# A nanobody against a DUF4219 protein from Chlorella variabilis

The starting design was a nanobody that sat across helices and a loop of its target, a DUF4219 domain-containing protein from Chlorella variabilis. Every structure and every verdict on binding here was computed, not measured.

Target: MTTDGTSGISVERLDWNNYPAWAANMKFFLTTKKCWHMVIHTEPAANAEDRKADELALSYIGLCVKPVHQPTILRCTTSNQAWTTLQETFAAKTFARKLQLRRDLNSLKMC

Starting nanobody: QVQLVESGGGSAQPGGSLRLSCAVSGSISNLYSMGWFRQAPGKQRELVARIYKEFGYINYADSVKGRFTISRDNGWNTVYLQSNSLKPEDSAVYYCNVALPIGPYGRLRNYWGQGTQVTVSS

In silico complex, binder last:
């Protein structure tokens, strides 16, 4: 992420091998932007301030993933949905994701 | 195990007041937030007010801002909702909520009370 106009804060973009570090740094980053509370809660925004915070958090999350993962974020309507989706995809399943792609490729070969 | 017990619900006239209380028992040393939600018939449960442990930040739904006040005791064993200037649209089951983090990655475990009915007559 480019830090133009900010105090040098940056978060490496999310990919398959950096989720723990990415999640920790992204939580800190979103906290400095005052929108972390919308990421962690599942209920809809109850006021205009929270709606803006949610939109901002979703945008930051989308900008902080590698382009190949951006379609997943674009399908989300809230930052909590995006965060939860990324956690389910990357946290406990980083190597399982790679193995699943190998199995899918092998299945096509055998057909 | 966290248990929540609401009290203070009941009937009120328009313009009246009710004070809801929620007694919290169990292990909450890692408390993230306490709050009040409500659900009217045919509607989704919605946030009314929340207070965060960190910095004491308070968040209200637009529909209750200026009329309702959330508070808690010093020990975080009780959370209150002072509900003033009640309107018929405030009629709902009110639920107490406590949220605790699960792990370091932004997941919350939510605990809910049984709910207390608030009815504002027309």
């Amino acid at each position: 992420m480019t830090t133009d106009g900010t105090s040098g804060i940056s978060v490496e973009r999310l990919d398959w091998n950096n989720y723990p570090a990415w999640a920790a740094n992204m939580k800190f980053f979103l906290t400095t932007k005052k929108c972390w509370h919308m990421v962690i809660h599942t209920e809809p925004a109850a006021n205009a301030e929270d709606r803006k915070a949610d939109e901002l958090a979703l945008s930051y999350i989308g900008l902080c993933v590698k382009p190949v993962h951006q379609p997943t974020i674009l399908r989300c309507t809230t930052s909590n949905q995006a965060w939860t989706t990324l956690q389910e995809t990357f946290a406990a399943k980083t190597f399982a994701r790679k193995l699943q792609l190998r199995r899918d490729l092998n299945s096509l070969k055998m057909c | 195990q966290v248990q929540l017990v609401e009290s203070g619900g009941g009937s009120a006239q328009p313009g009246g007041s009710l004070r809801l209380s929620c007694a919290v028992s169990g292990s909450i040393s890692n408390l993230y937030s306490m709050g009040w939600f409500r659900q009217a018939p045919g509607k989704q449960r919605e946030l009314v007010a929340r207070i965060y442990k960190e910095f004491g930040y308070i968040n209200y739904a637009d529909s209750v801002k200026g009329r309702f006040t959330i508070s808690r005791d010093n020990g975080w064993n009780t959370v209150y909702l002072q509900s003033n200037s009640l309107k018929p649209e405030d009629s709902a089951v009110y639920y107490c909520n406590v949220a605790l983090p699960i792990g370091p990655y932004g997941r919350l475990r939510n605990y809910w009370g049984q709910g207390t009915q608030v009815t504002v007559s027309s």

Let's walk across the interface, numbering each chain sequentially rather than by an antibody scheme. In the middle, the binder's Tyr32, Arg50, Tyr52 and Leu108 gathered around target Ile40 and His41. To one side, CDR2 and the framework met the target from Glu43 to Asp50. To the other, Tyr105 of CDR3 lay against the target's helices.

Each design was made from the best so far, the template, and compared with it. Mutations were always in the binder.

## Arginine in place of Gly106

With arginine in place of Gly106, predicted affinity decreased sharply. This CDR3 glycine had only grazed target Trp36, Ile40 and Trp83, and the variant could not be placed reliably. A charge may be unwelcome beside such hydrophobic residues. Glycine stayed.

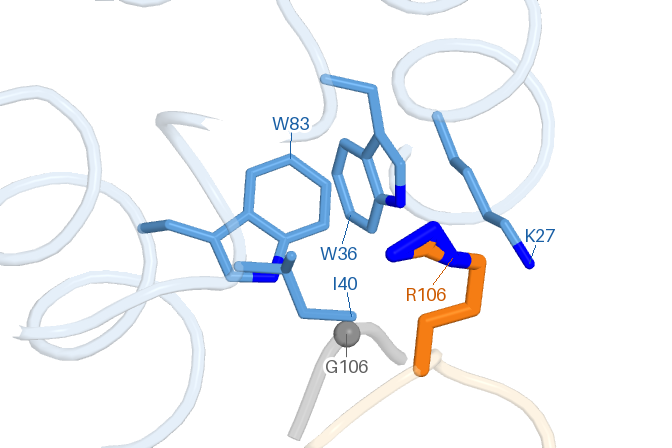
Arginine at 106, laid onto the earlier pose near target Trp36, Ile40 and Trp83, with the old side chain gray, the new orange and target residues blue. Dashes in these pictures mark polar contacts in a single prediction; the text counts only contacts that most of the models share.

## Serine in place of Tyr32, tryptophan in place of Gly106

Serine in place of Tyr32 and tryptophan in place of Gly106 were together predicted to be tolerated, ranking about level. In CDR1, serine gave up the packing on target His41 and only brushed Ile40. Tryptophan nestled against target Ala23, Ala24, Lys27, Trp36 and Trp83, so there was room for bulk. Elsewhere, salt bridges appeared and hydrogen bonds vanished. Gains and losses may have cancelled, and neither mutation was kept.

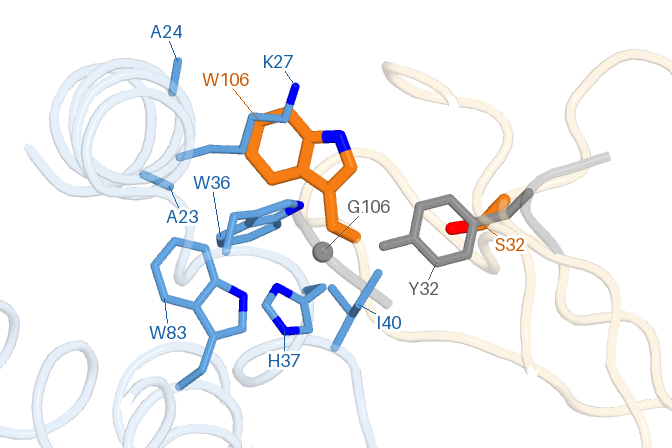
Tryptophan at 106 and serine at 32, with target Lys27, Trp36, Ile40 and Trp83.

## Histidine in place of Arg50

Histidine in place of Arg50 gave a far poorer predicted binder, and was dropped. The CDR2 arginine had packed against target His41, hydrogen-bonded to it and formed a salt bridge with Glu43. Histidine, shorter and mostly neutral, probably could not do all this, and no dependable pose emerged.

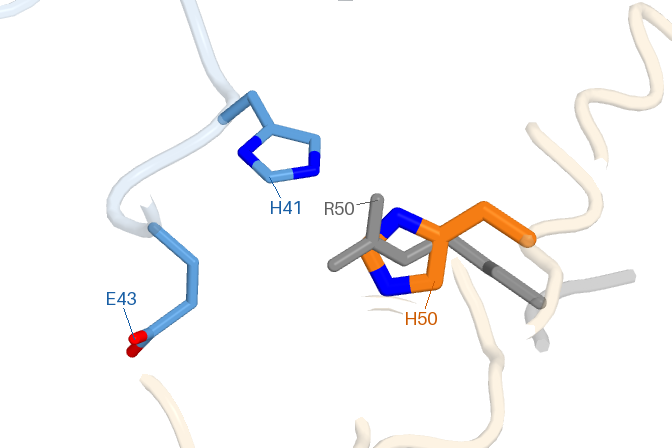
Histidine at 50, with target His41 and Glu43.

## Threonine in place of Tyr52, arginine in place of Asn59

The design with threonine in place of Tyr52 and arginine in place of Asn59 ranked lower. In CDR2, tyrosine had rested on target His37 and His41, hydrogen-bonding to the latter, while asparagine bonded to target Asn47 and Asp50. With the new pose uncertain, we cannot apportion the loss. The template stood.

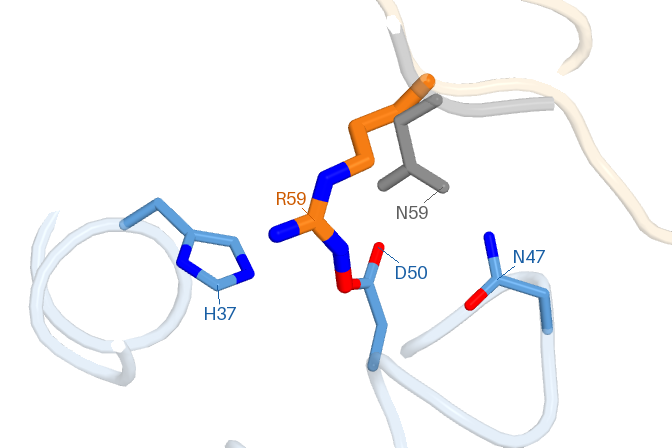
Arginine at 59, with target His37, Asn47 and Asp50.

## Proline in place of Arg107, phenylalanine in place of Leu108

The predicted effect of proline in place of Arg107 with phenylalanine in place of Leu108 was strongly negative. These CDR3 positions had leaned on target Gln87 and Ile40, respectively. The variant had no trustworthy pose to show which mutation mattered, and it was set aside.

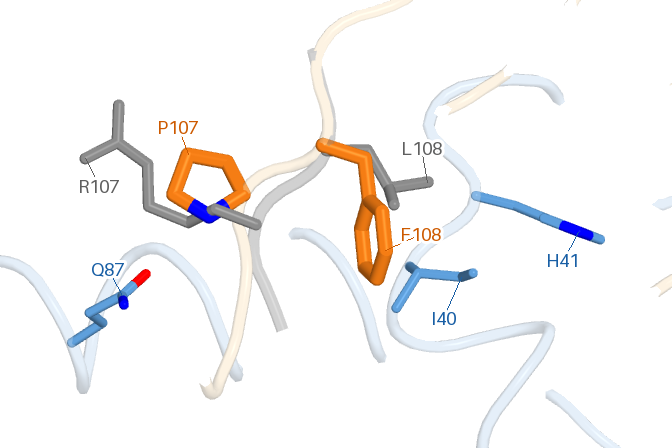
Proline at 107 and phenylalanine at 108, with target Ile40, His41 and Gln87.

## Tryptophan in place of Tyr52

Tryptophan in place of Tyr52 was predicted to be very damaging. Tyrosine had fitted against target His37 and His41, whereas the variant's placement was unresolved. The double ring was perhaps too large for that spot, so tyrosine remained.

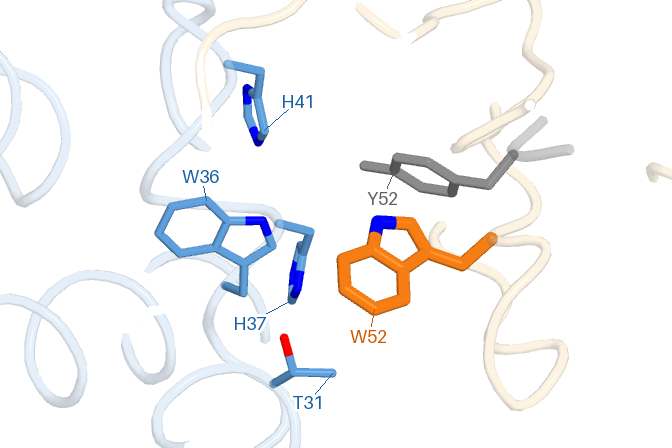
Tryptophan at 52, with target Trp36, His37 and His41.

## Leucine in place of Asn59

Leucine in place of Asn59 decreased predicted affinity and was discarded. Although similar in size, its side chain cannot make asparagine's hydrogen bonds to target Asn47 and Asp50. That is a plausible explanation, but there was no reliable pose to confirm it.

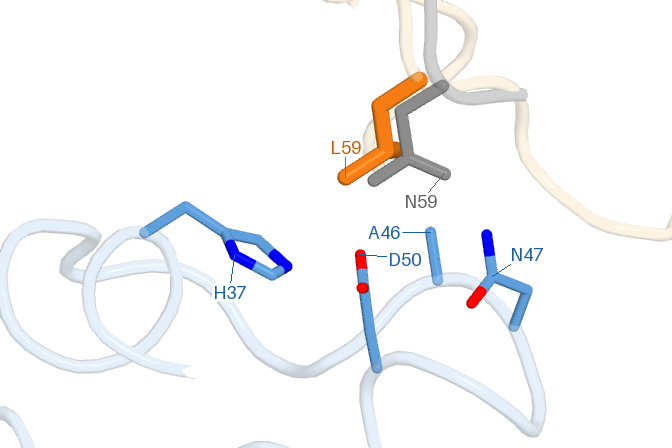
Leucine at 59, with target Asn47 and Asp50.

## Lysine in place of Arg50

With lysine in place of Arg50, the design ranked lower. The salt bridge to target Glu43 survived, but the pose changed, and lysine hydrogen-bonded to target Thr42 rather than His41. Charge alone seemed insufficient: arginine's flat guanidinium group can also lie against a histidine ring. Arginine was retained.

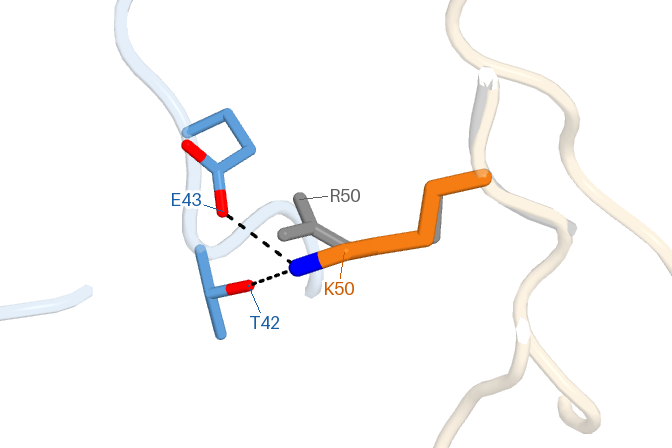
Lysine at 50, with the old binder laid onto the new pose, near target Thr42 and Glu43.

## Leucine in place of Arg107, valine in place of Leu108

Leucine in place of Arg107 plus valine in place of Leu108 made a poorer predicted binder. Shorter side chains might have loosened the packing on target Gln87 and Ile40, but the pose was too doubtful to tell. Neither went forward.

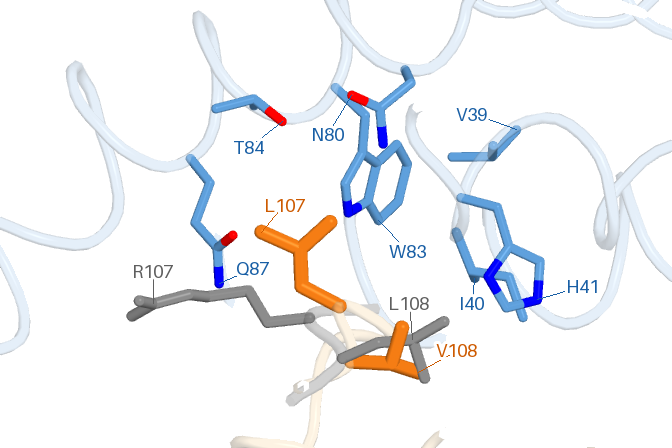
Leucine at 107 and valine at 108, with target Ile40, Trp83 and Gln87.

## Glutamine in place of Tyr32

Glutamine in place of Tyr32 left predicted affinity essentially unchanged. It still packed on target Ile40, though no longer on His41, and binder Tyr105 lost its backbone hydrogen bond to target Gln87. The ring appeared dispensable here, but with nothing gained, the template kept it.

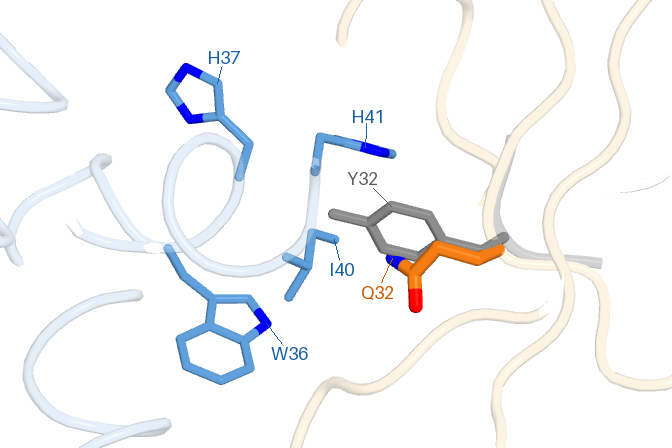
Glutamine at 32, with target Ile40 and His41.

## Glutamate in place of Phe55, proline in place of Arg107

Glutamate in place of Phe55 with proline in place of Arg107 increased predicted affinity, and this became the template. Notice how little either touched. In CDR2, phenylalanine had made no steady contact, and glutamate just skimmed target Trp36 and His37. Proline only grazed target Gln87, where arginine had packed.

Around them, binder Tyr32 reached target Trp36, Ser33 hydrogen-bonded to target His41, and Tyr57 to target His37. Some contacts went, including binder Tyr52's hydrogen bond to target His41. The benefit may have come from a resettling of the interface, and neither mutation can claim it alone.

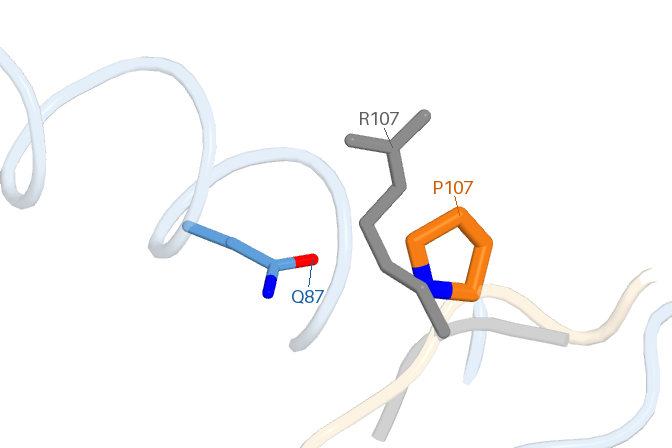
Proline at 107, with target Gln87.

## Tyrosine in place of Leu108

Tyrosine in place of Leu108 had a negative predicted effect. Leucine had packed on target Ile40 and His41, and tyrosine held only Ile40. Binder Tyr52 regained its bond to target His41, but binder Tyr32 and Ser33 lost their hold on that residue. The ring may have disturbed this close-fitting cluster, and leucine stayed.

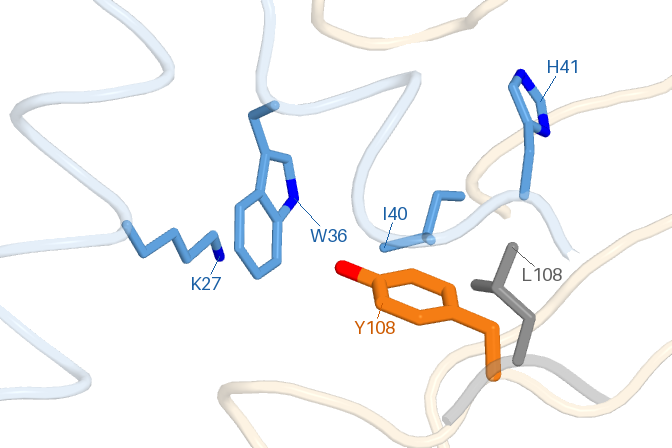
Tyrosine at 108, with target Trp36, Ile40 and His41.

## Glycine in place of Ser33, glutamine in place of Leu108

Glycine in place of Ser33 and glutamine in place of Leu108 were jointly predicted to be damaging. Glycine forfeited serine's hydrogen bond to target His41. Glutamine kept leucine's packing and added hydrogen bonds to target Thr42, Glu43 and the Ile40 backbone, while other contacts came and went. New polar contacts, then, did not guarantee a better prediction. Both mutations were left behind.

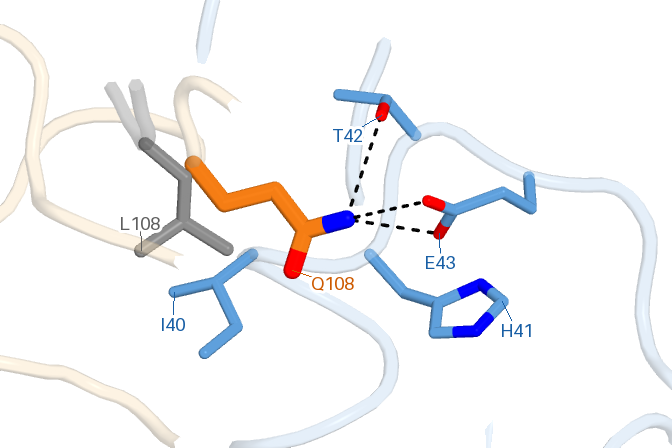
Glutamine at 108, with target Ile40, His41, Thr42 and Glu43.

## Glutamate in place of Gly106

The design with glutamate in place of Gly106 ranked far lower and was dropped. Glycine's backbone had hydrogen-bonded to target Gln87, and the variant found no convincing pose. Since both charges fared badly here, while tryptophan was tolerated alongside another mutation, charge seems a likelier problem than size.

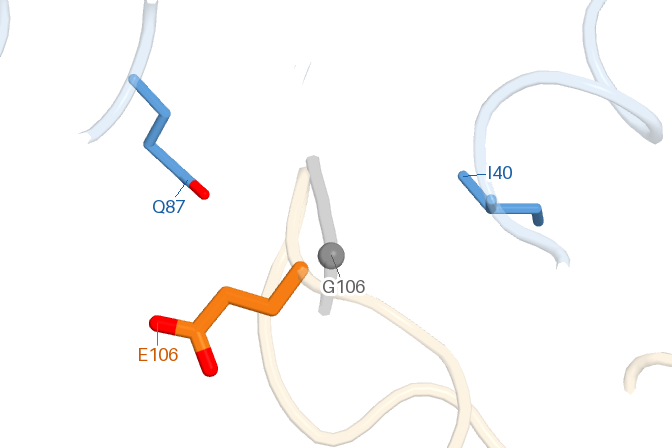
Glutamate at 106, with target Ile40 and Gln87.

## Arginine in place of Tyr105

Predicted affinity decreased steeply with arginine in place of Tyr105. Arginine still packed on target Ala23, Ala24, Lys27 and Trp83, and added Trp36, but the backbone hydrogen bond to Trp83 disappeared, as did binder Pro104's to target Lys27. A positive charge probably suited this largely nonpolar patch, with its neighboring lysine, less than a ring did. Tyrosine was kept.

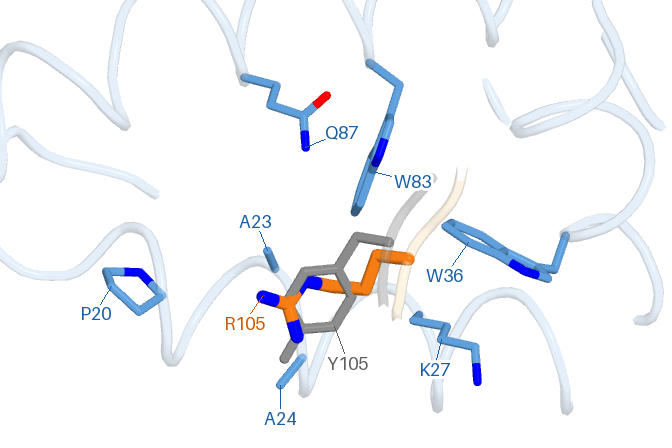
Arginine at 105, with target Ala23, Ala24, Lys27, Trp36 and Trp83.

## Glutamine in place of Tyr32, glutamate in place of Gly106

Combining glutamine in place of Tyr32 with glutamate in place of Gly106 produced a much poorer predicted binder, which was rejected. The template's contacts, from Tyr32 to target Trp36, Ile40 and His41 and from Gly106 to target Gln87, gave way to an uncertain pose. Glutamate was the likely cause, having done similar harm alone, whereas glutamine had been neutral in the earlier template.

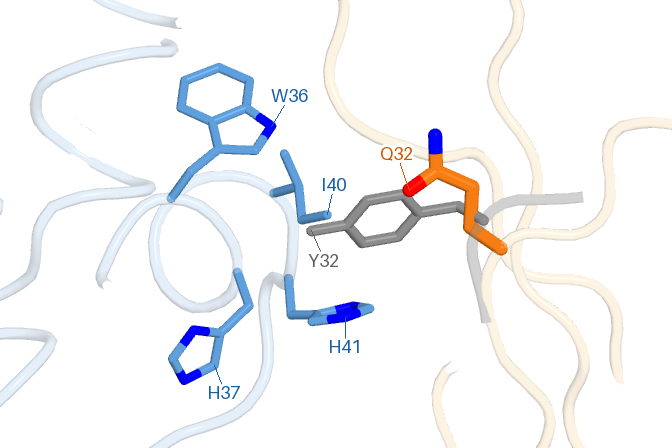
Glutamine at 32, with target Trp36, Ile40 and His41.

## Tyrosine in place of Glu55, arginine in place of Pro107

With tyrosine in place of Glu55 and arginine in place of Pro107, the design ranked lower. Both packed more than the residues they replaced, on target Thr31 and Gln87 respectively. Yet binder Ser33 and Tyr57 lost their hydrogen bonds to target His41 and His37. This near reversal supported the idea that glutamate and proline, as a pair, helped indirectly. They remained.

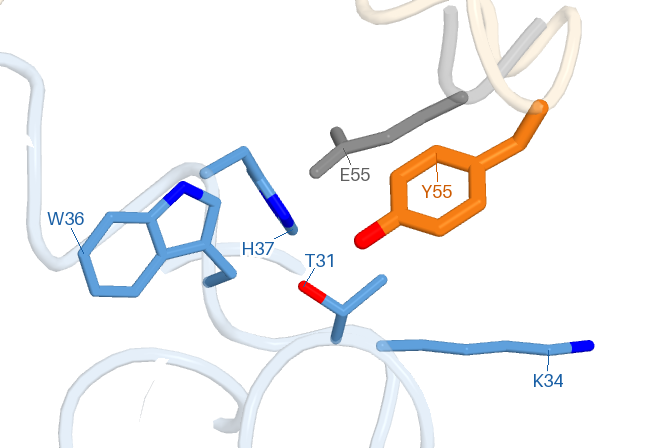
Tyrosine at 55, with target Thr31, Trp36 and His37.

## Serine in place of Asn59

Serine in place of Asn59 was predicted to be advantageous, and entered the template. It hydrogen-bonded to target Asn47 and Asp50 just as asparagine had, so the contacts alone do not explain the gain. A smaller polar group may simply have fitted more easily.

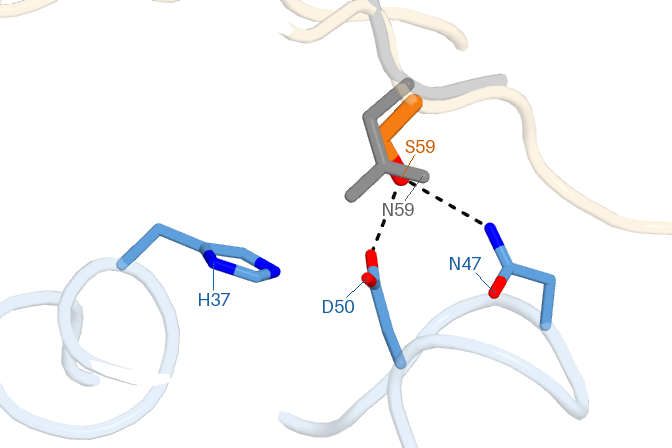
Serine at 59, with target Asn47 and Asp50.

## Histidine in place of Tyr52

Histidine in place of Tyr52 gave a better predicted binder and was carried forward. Tyrosine had packed on target His37 and His41, by now without a hydrogen bond. Histidine kept the packing on His37 and restored a hydrogen bond to His41, suggesting that a compact polar ring suited this spot.

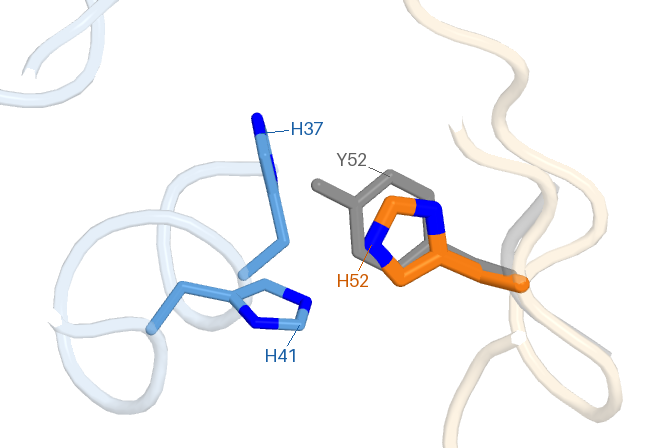
Histidine at 52, with target His37 and His41.

## What this target wants from a binder

The best design carried histidine in place of Tyr52, glutamate in place of Phe55, serine in place of Asn59 and proline in place of Arg107. It ranked far higher than the start, with a confidently predicted interface.

Final nanobody: QVQLVESGGGSAQPGGSLRLSCAVSGSISNLYSMGWFRQAPGKQRELVARIHKEEGYISYADSVKGRFTISRDNGWNTVYLQSNSLKPEDSAVYYCNVALPIGPYGPLRNYWGQGTQVTVSS

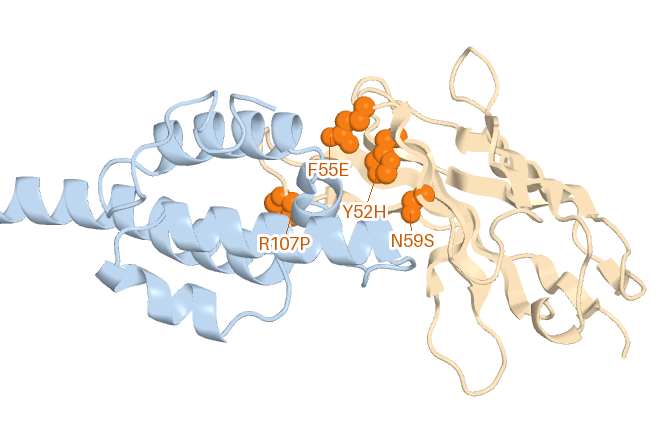
The final complex, with the target pale blue, the binder pale orange and side chains that differ from the start as orange spheres.

So what do the predictions favor? At the center, they favor surrounding target Ile40 and His41. Binder position 50 wants arginine, which engaged both target His41 and Glu43. Position 52 prefers a compact, hydrogen-bonding ring, and 108 did best as leucine. Binder Ser33 added a hydrogen bond there, while position 32 was more forgiving.

Toward target Asn47 and Asp50, they favor a small polar side chain at binder position 59, with the framework supporting it along the target's loop. On the helical side, they favor tyrosine at binder position 105, against target Ala23, Ala24, Lys27 and Trp83. Glutamate at 55 and proline at 107 are favored as a pair, despite making little contact.

The predictions argue against arginine at binder position 105, either charge at 106, leucine at 59, tryptophan at 52, tyrosine at 108, and even a conservative replacement of the binder's Arg50.